# Editing a nanobody against N-formylglutamate amidohydrolase

The target is an N-formylglutamate amidohydrolase from Actinomycetota: MPPTSRDAFTFDGEWTGQLVTTAIHTGHDLRAETARHMVLDESTRLREEDPFTDLIGAACPARVVVHRSRFEVDLNRERDEAVYRRPEDCWGLEVWDETPLPDDVTEGSLAVHDAFYAELGARLDEVAARGPFVLYDVHSYNHRRDGADEPEGPSEDNPEVNVGTGSLDRNRWGHVVDTFMSTLAGTDTAGGEIDVRENVRFKGAHLCAWVHDRYPDHGVALALEFKKTYMDEWTGEPDAARIAVLAQALGETVEPVLRSLGSPGRPR

The starting binder is a 116-residue nanobody: QLQLVESGGGLVQAGGSMRLSCAASGSIDGDYMGWHRQAPGKQRELVAAINGGNTYYDDSVKGRFTISRDNTKNTVYLQMNSLKVEDTAVYYCARLVDEGTEERYWGQGTQVTVSS

Structure prediction before any mutation:
């Protein structure tokens, strides 16, 4: 990927409500400094990113889109772990021409982490001042990892949407989770129900944990992992019709989920 | 909950060969799998990883070790050739979930001892 002058992330849409969507692994831009060091091939990098998850969240009202590749800065990690400096930081992938990635290059990427969480915190502080809120942290995952010609992984281990709630207080917010899951499962307009299950493969990571730590009385963050049925994970080709179905389905959860924040099962 | 069980370790003379196996209690399809080792008094280090069609090897083992997997048996292997005394360690199989660093499942480990 050639280097970019585009901003690292964009905050968009209407922030006057109580639902926010983040797509922090959709990006695949590299700044010039990281691009000069990168030796990871383009197709492998794209396969380990979450392309089009910004489009899946596009029908939601307040949106955060990260344009930088997770291989420059992974915003789903603590600051001290946000830059993959060595292969062991990124499941054995050789990303850089110099290992570990030099400190000065790493600090440039960490500046993006600092700026992102400062801006997100400022925006969510205002949202939380108005009451409880829900955050959809939208990701996608690979299910055909053994090769382009190999079968997909078994459906019992690979829900179409995995809802991660590992850092969420389910005793307090379980009704919100249940409303989200039942509504999403019931909204597939392509003639089938969406297989939505909780904590099958993923329980969520840093962004959701950060929301729950910062907003223990107000924040309900759902770590959403969409199976890459909406694209070919080996060629990178999108299925635009499937993306639109998923985006519509996710958008239709917004009103029921927000109503559930006001139900009698709220803070116990 | 996935369980990983390593086997195949033991005592071997320098220059010898050994194959480690890691049996998973469930499907490992679609997962990154790795072998780590920990020598006495040292930190656990990644030795080899397999992620789809790609493999990674630490410089100290390149050309001597080979990682492979058999998804029909839910098993990962580490073939170790031309073993050196400095390869002596407890070897651990790991499943990496989501981005490779966040939630790892570890086995109990298998001891490899290389004698001169």
């Amino acid at each position: 990927m050639p280097p970019t002058s585009r901003d690292a992330f964009t905050f968009d849409g209407e922030w006057t409500g109580q639902l926010v969507t983040t797509a922090i692994h959709t990006g695949h831009d590299l700044r010039a400094e990281t691009a000069r060091h990168m030796v990871l091939d383009e197709s492998t990098r794209l396969r380990e990113e979450d392309p089009f998850t910004d489009l899946i969240g596009a029908a939601c009202p307040a949106r955060v889109v990260v344009h930088r590749s997770r291989f420059e800065v992974d915003l789903n990690r603590e600051r001290d772990e946000a830059v993959y400096r060595r292969p062991e930081d990124c499941w054995g992938l050789e990303v850089w021409d110099e290992t570990p990635l030099p400190d000065d290059v790493t600090e440039g990427s960490l500046a993006v982490h600092d700026a992102f969480y400062a801006e997100l915190g400022a925006r969510l502080d205002e949202v939380a001042a108005r009451g409880p809120f829900v955050l959809y942290d939208v990701h996608s995952y690979n299910h055909r990892r053994d090769g382009a010609d190999e079968p997909e992984g078994p459906s019992e281990d690979n829900p179409e949407v995995n809802v991660g709630t590992g850092s969420l207080d389910r005793n307090r917010w379980g009704h919100v989770v249940d409303t989200f899951m039942s509504t999403l499962a019931g909204t597939d307009t392509a003639g089938g129900e969406i297989d939505v299950r909780e904590n099958v493969r993923f329980k969520g990571a840093h962004l959701c944990a950060w929301v729950h730590d910062r907003y223990p009385d107000h924040g309900v963050a759902l770590a959403l992992e969409f199976k890459k049925t909406y694209m070919d994970e080996w060629t990178g080709e999108p299925d635009a019709a499937r993306i639109a179905v998923l985006a519509q389905a996710l958008g239709e959860t917004v009103e029921p989920v927000l109503r559930s924040l006001g139900s009698p099962g709220r803070p116990r | 909950q996935l369980q990983l069980v390593e086997s195949g370790g033991g005592l071997v003379q320098a220059g010898g060969s050994m194959r480690l196996s890691c049996a998973a209690s469930g499907s490992i399809d679609g997962d990154y799998m790795g072998w780590h080792r920990q020598a006495p008094g040292k930190q656990r280090e990644l030795v080899a990883a397999i992620n789809g069609g790609n493999t990674y090897y630490d410089d100290s083992v390149k050309g001597r070790f080979t990682i492979s997997r058999d998804n029909t048996k839910n098993t990962v292997y580490l073939q170790m050739n031309s073993l050196k005394v400095e390869d002596t360690a407890v070897y651990y199989c790991a499943r990496l979930v989501d981005e490779g660093t966040e939630e790892r499942y570890w086995g109990q480990g298998t001891q490899v001892t290389v004698s001169s």

The site consists mostly of target loops. It offers nonpolar surface at Trp91, Pro151 and Phe202, amid many charges, including Arg70, Arg77, Arg145, Asp146 and Arg201. The nanobody meets it with all three binding loops, CDR1, CDR2 and CDR3. Numbering runs sequentially along each chain and follows no antibody scheme.

All structures and binding effects here come from computation, not from experiment. Each step edits the best design so far, called the reference, and is compared with it.

Step 1. The Ser27Asn variant is predicted to keep about the same affinity. In CDR1, the serine only grazes the target's Pro154 and Asp157, while asparagine rests against Asp157 and hydrogen-bonds to it. The new bond may merely replace one with water. The starting design remains the reference.

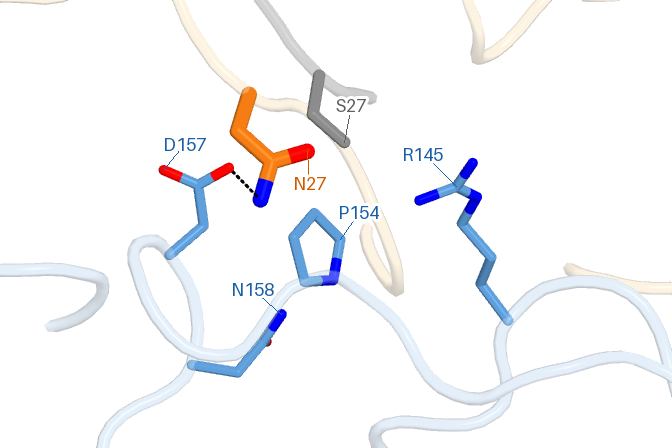
Ser27Asn near target Pro154 and Asp157, with the old side chain in gray, the new one in orange and target residues in blue. Here and below, any dashes link polar atoms that lie close in one sampled model; a bond that most other predictions lack is treated as absent in the text.

Step 2. My expectation from the model is that Gly100Asp strengthens binding. This CDR3 glycine has no lasting contact, whereas aspartate forms a salt bridge with target Arg70, a hydrogen bond to Asn76 and a backbone hydrogen bond to Arg77. The pose shifts, and binder Asp31 and Glu99 lose salt bridges. The new bonds apparently outweigh both those losses and the nearby negative charges of target Asp74 and Glu225. The edit is carried forward.

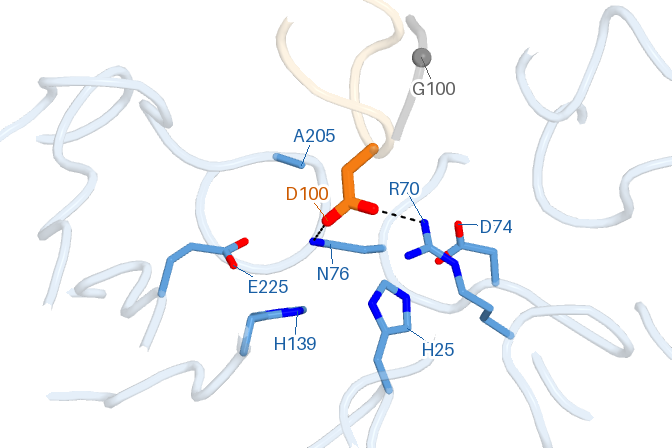
Gly100Asp among target Arg70, Asp74, Asn76 and Glu225, with the old binder laid onto the new pose.

Step 3. Note on Glu102His: predicted binding goes down. Both CDR3 side chains lie against target Arg77 and Asp89, but histidine trades the salt bridge with Arg77 for hydrogen bonds to that arginine and the Asp89 backbone. A mostly neutral ring is probably a poorer partner for arginine than a carboxylate is. The reference keeps Glu102.

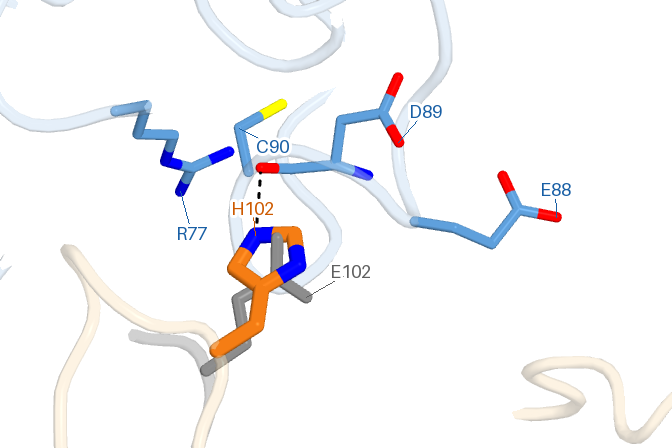
Glu102His beside target Arg77 and Asp89.

Step 4. The computed consequence of Asp29Leu with Asp100Met is weakened binding. In CDR1, leucine removes a negative charge near target Asp146 and touches Pro151. In CDR3, methionine leans on target Arg77 but gives up the aspartate's polar bonds, and the pose moves. Those lost bonds are a plausible cause, though the paired edits cannot be judged separately. Neither is kept.

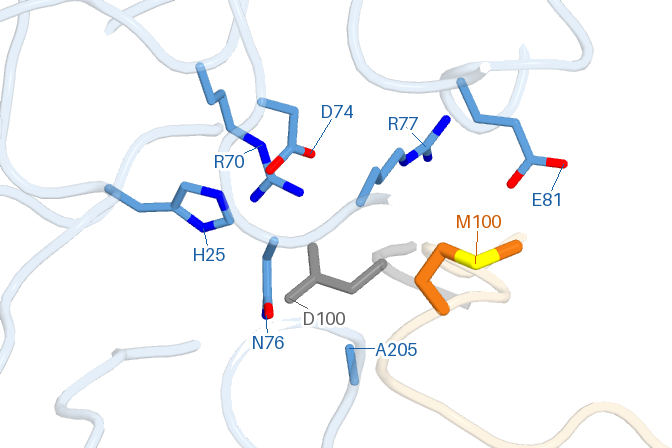
Asp100Met with target Arg70, Asn76 and Arg77.

Step 5. Taken alone, Glu103Trp may well bind far less tightly than the reference, by prediction. This CDR3 position is marginal to the interface: glutamate brushes target Lys203, and tryptophan brushes Trp91. Elsewhere, binder Gly30 and Asn51 lose hydrogen bonds to the target. The local contacts do not explain so large a drop, although the bulky ring may disturb the loop. Glu103 stays.

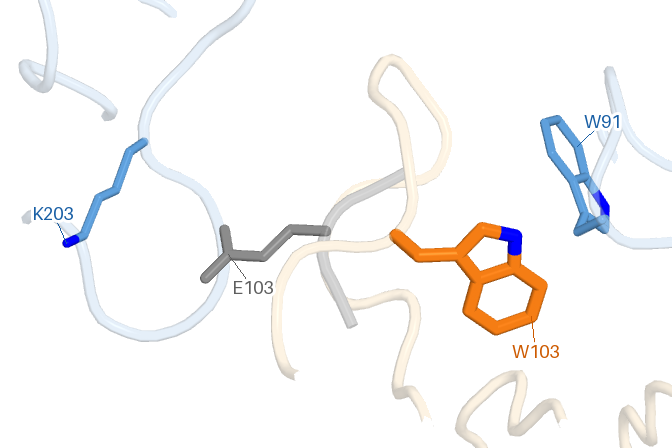
Glu103Trp with target Trp91 and Lys203.

Step 6. The Asp29Ile variant gains predicted affinity. Aspartate holds a negative charge close to target Asp146, while isoleucine settles against target Pro151. Relief from repulsion and contact with the proline ring could both contribute. Ile29 joins Asp100 in the reference.

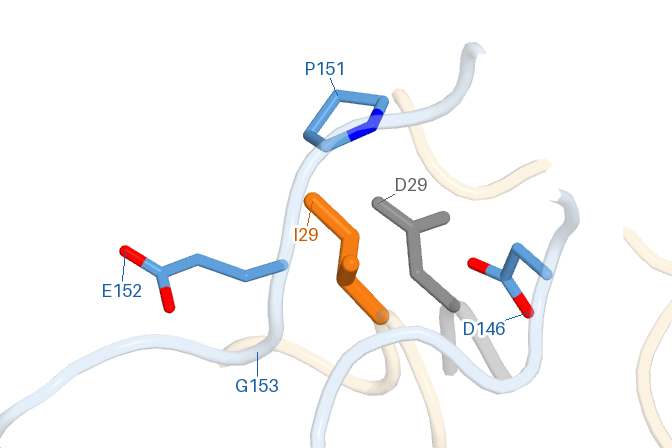
Asp29Ile near target Asp146 and Pro151.

Step 7. My reading of the prediction is that Tyr32Met leaves binding about unchanged. The CDR1 tyrosine lies against target Trp91 and hydrogen-bonds to its backbone. Methionine loses that bond but keeps the Trp91 contact and reaches target Arg145. The pose also shifts, restoring a salt bridge from binder Asp31 to target Arg201, so gains and losses may cancel. The edit is not kept.

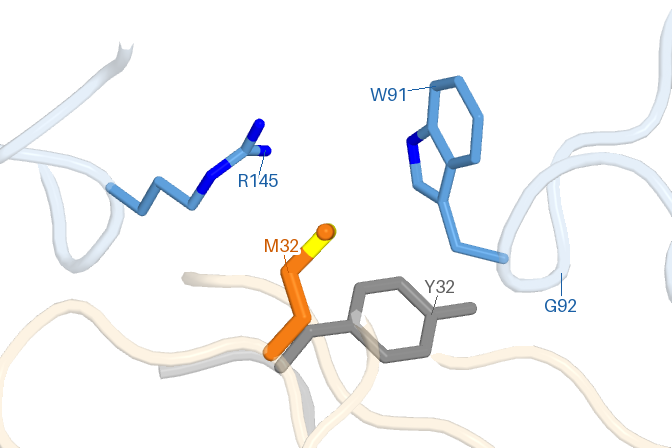
Tyr32Met beside target Trp91 and Arg145.

Step 8. Note on Tyr56Lys: modelled binding goes down sharply. The CDR2 tyrosine covers target Pro87 and Gly92, whereas lysine hardly reaches Gly92 and Glu94. This patch seems to suit a broad ring better than a flexible, charged chain, even with a glutamate nearby. The reference keeps Tyr56.

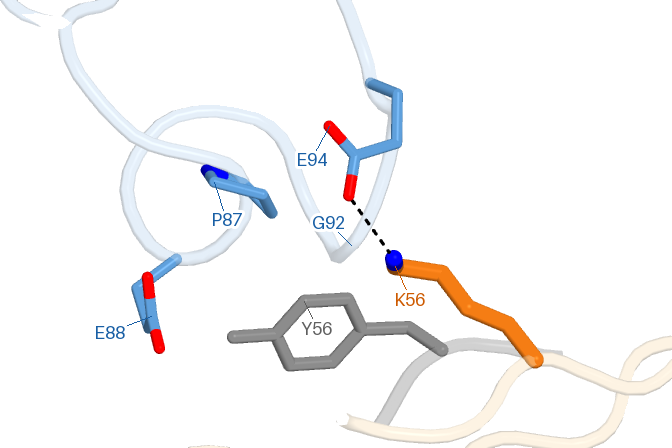
Tyr56Lys with target Pro87, Gly92 and Glu94.

Step 9. The expected consequence of Ser27Ala with Asp100Tyr is weaker binding. Alanine retains contact with target Pro154 and adds a backbone hydrogen bond to Asp157. Tyrosine rests on target Ala205 in a shifted pose, without the bonds to Arg70, Asn76 and Arg77. Losing that network again looks costly, but the alanine's share is unknown. Both edits are dropped.

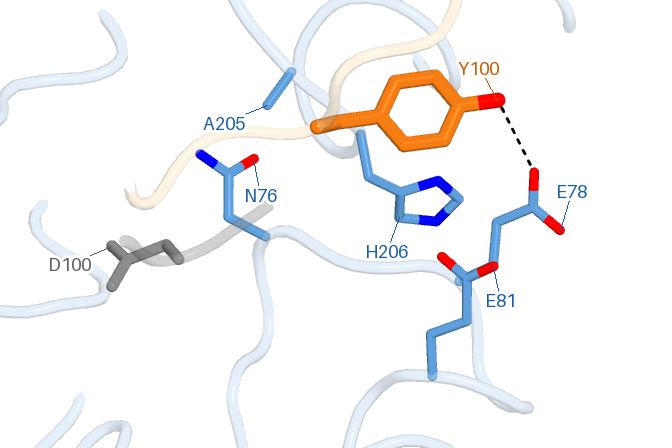
Asp100Tyr near target Asn76 and Ala205, with the old binder laid onto the new pose.

Step 10. Taken together, Tyr32His and Asn54Tyr are predicted to give tighter binding than the reference. Histidine preserves both the packing and the backbone hydrogen bond with target Trp91. In CDR2, where asparagine has no stable contact, Tyr54 lies across target Gly92 and Leu93 and hydrogen-bonds to the backbone of Gly92 and Glu94. The added contacts suggest a role for Tyr54, but neither edit is tested alone. Both enter the reference.

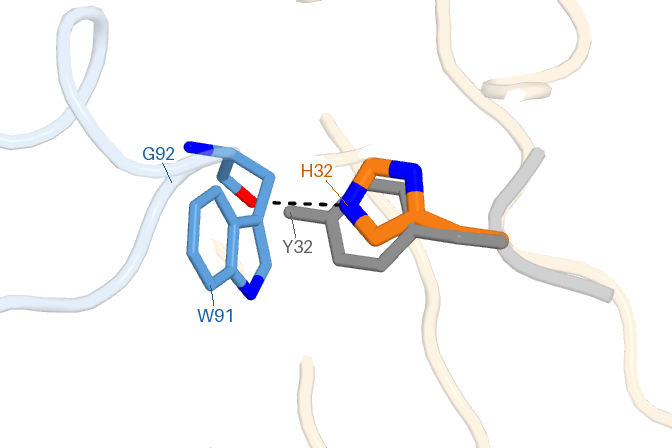
Tyr32His beside target Trp91 and Gly92.

Step 11. The variant with Tyr54Phe and Glu102Tyr loses predicted affinity. Phenylalanine still covers target Gly92 and Leu93 but lacks the hydroxyl for the backbone bonds. Tyr102 gives up the salt bridge with target Arg77 and only skims Gly204. Either polar loss could be responsible, and the reference stands.

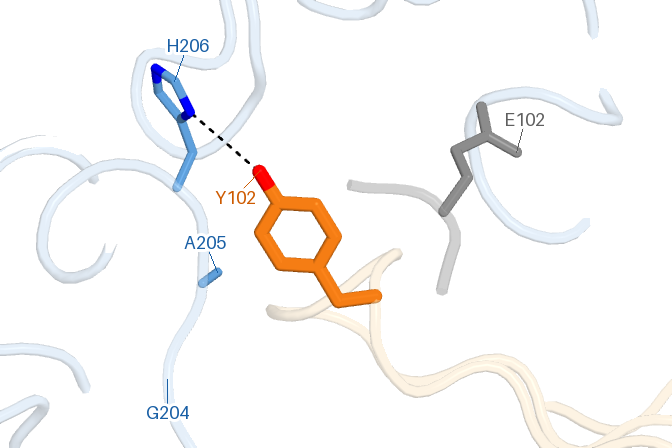
Glu102Tyr near target Gly204, Ala205 and His206, with the old binder laid onto the new pose.

Step 12. Going by the model, I expect Asp100Gly to weaken binding. The bonds to target Arg70, Asn76 and Arg77 vanish, leaving a faint touch on Ala205, and the pose shifts. This single reversal supports the value of the aspartate in the newer design too, so Asp100 stays.

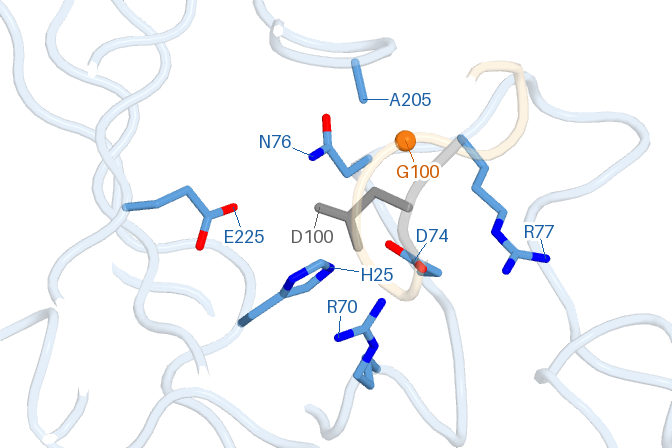
Asp100Gly with target Arg70, Asn76, Arg77 and Ala205.

Step 13. Note on Ser27Tyr: computed binding falls. Both side chains sit against target Pro154, so the larger ring finds no new partner. Over in CDR3, binder Val97 loses its packing and backbone hydrogen bond with target Arg201. The cost may be indirect, since the local contacts do not account for it. Ser27 remains.

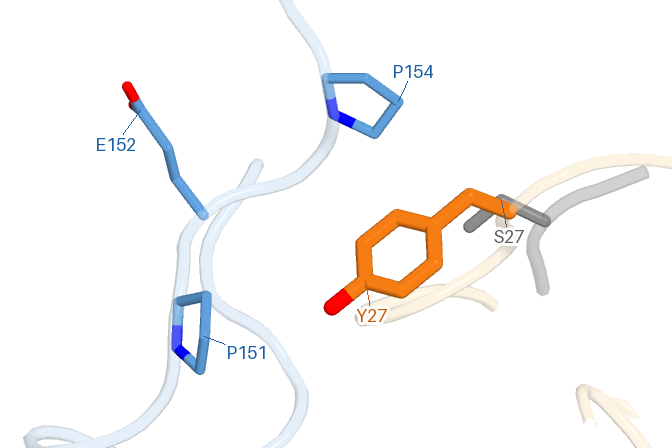
Ser27Tyr near target Pro151, Glu152 and Pro154.

Step 14. The predicted consequence of Tyr54Arg with Asp98Met is greatly weakened binding. Arginine leaves the target's Gly92 loop for a salt bridge with Asp41 and a hydrogen bond to Thr44. In CDR3, methionine exchanges contact with target Phe202 for Arg77, Asp89, Cys90 and Trp91. The pose changes, and the new contacts seem unable to replace the old, though neither edit can be singled out. Both are discarded.

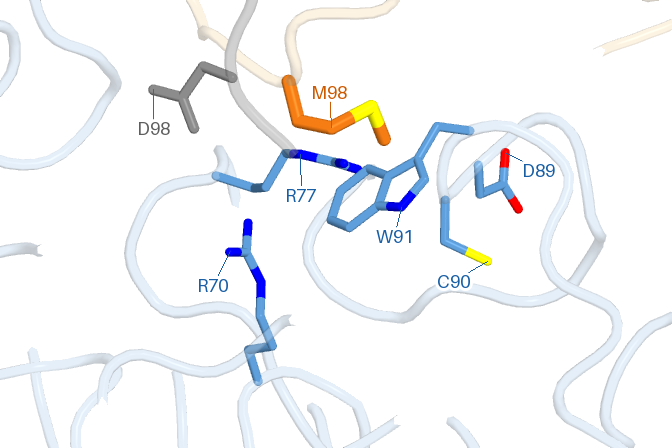
Asp98Met with target Arg77, Asp89, Cys90 and Trp91, with the old binder laid onto the new pose.

Step 15. Taken alone, the Ile29Gln variant is expected to bind about as tightly as the reference. Glutamine keeps isoleucine's contact with target Pro151, touches Gly153, and hydrogen-bonds to Asp146 and the Pro151 backbone. This suggests that the position needs an uncharged side chain more than a strictly hydrophobic one. The reference retains Ile29.

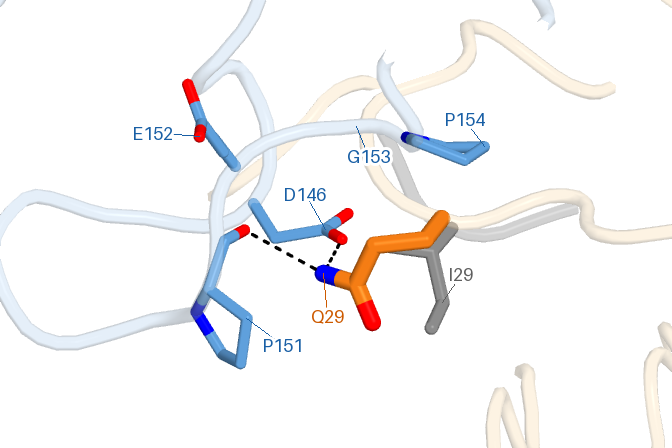
Ile29Gln with target Asp146, Pro151 and Gly153.

The best design overall carries Asp29Ile, Tyr32His, Asn54Tyr and Gly100Asp. It is predicted to bind far better than the start, and its interface is modelled with confidence.

Its sequence is: QLQLVESGGGLVQAGGSMRLSCAASGSIIGDHMGWHRQAPGKQRELVAAINGGYTYYDDSVKGRFTISRDNTKNTVYLQMNSLKVEDTAVYYCARLVDEDTEERYWGQGTQVTVSS

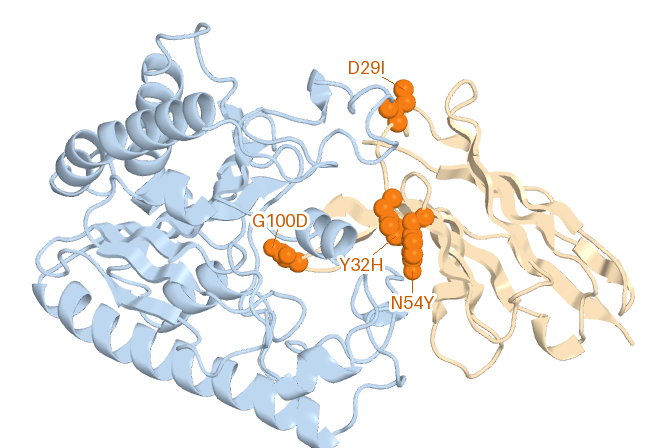
The whole final complex, with the target in pale blue, the binder in pale orange and the side chains that differ from the start as orange spheres.

For this target, the predictions favor acidic CDR3 side chains facing arginines: binder Asp100 with target Arg70, and binder Glu102 with target Arg77. In CDR2 they favor tyrosines along the target's Gly92 loop, with direct evidence for Tyr56 and evidence only from paired edits for Tyr54. In CDR1, position 29 does best with an uncharged side chain that reaches target Pro151, such as isoleucine or glutamine. Binder position 32 appears more permissive, with tyrosine, methionine and histidine all contacting target Trp91.

The same predictions argue against a negative charge at binder position 29, lysine at 56, bulky rings at 27 or 103, and removal of the acids at 100 and 102. Extra hydrogen bonds alone are no guarantee of improvement, as Asn27 and Gln29 both add them without a predicted gain.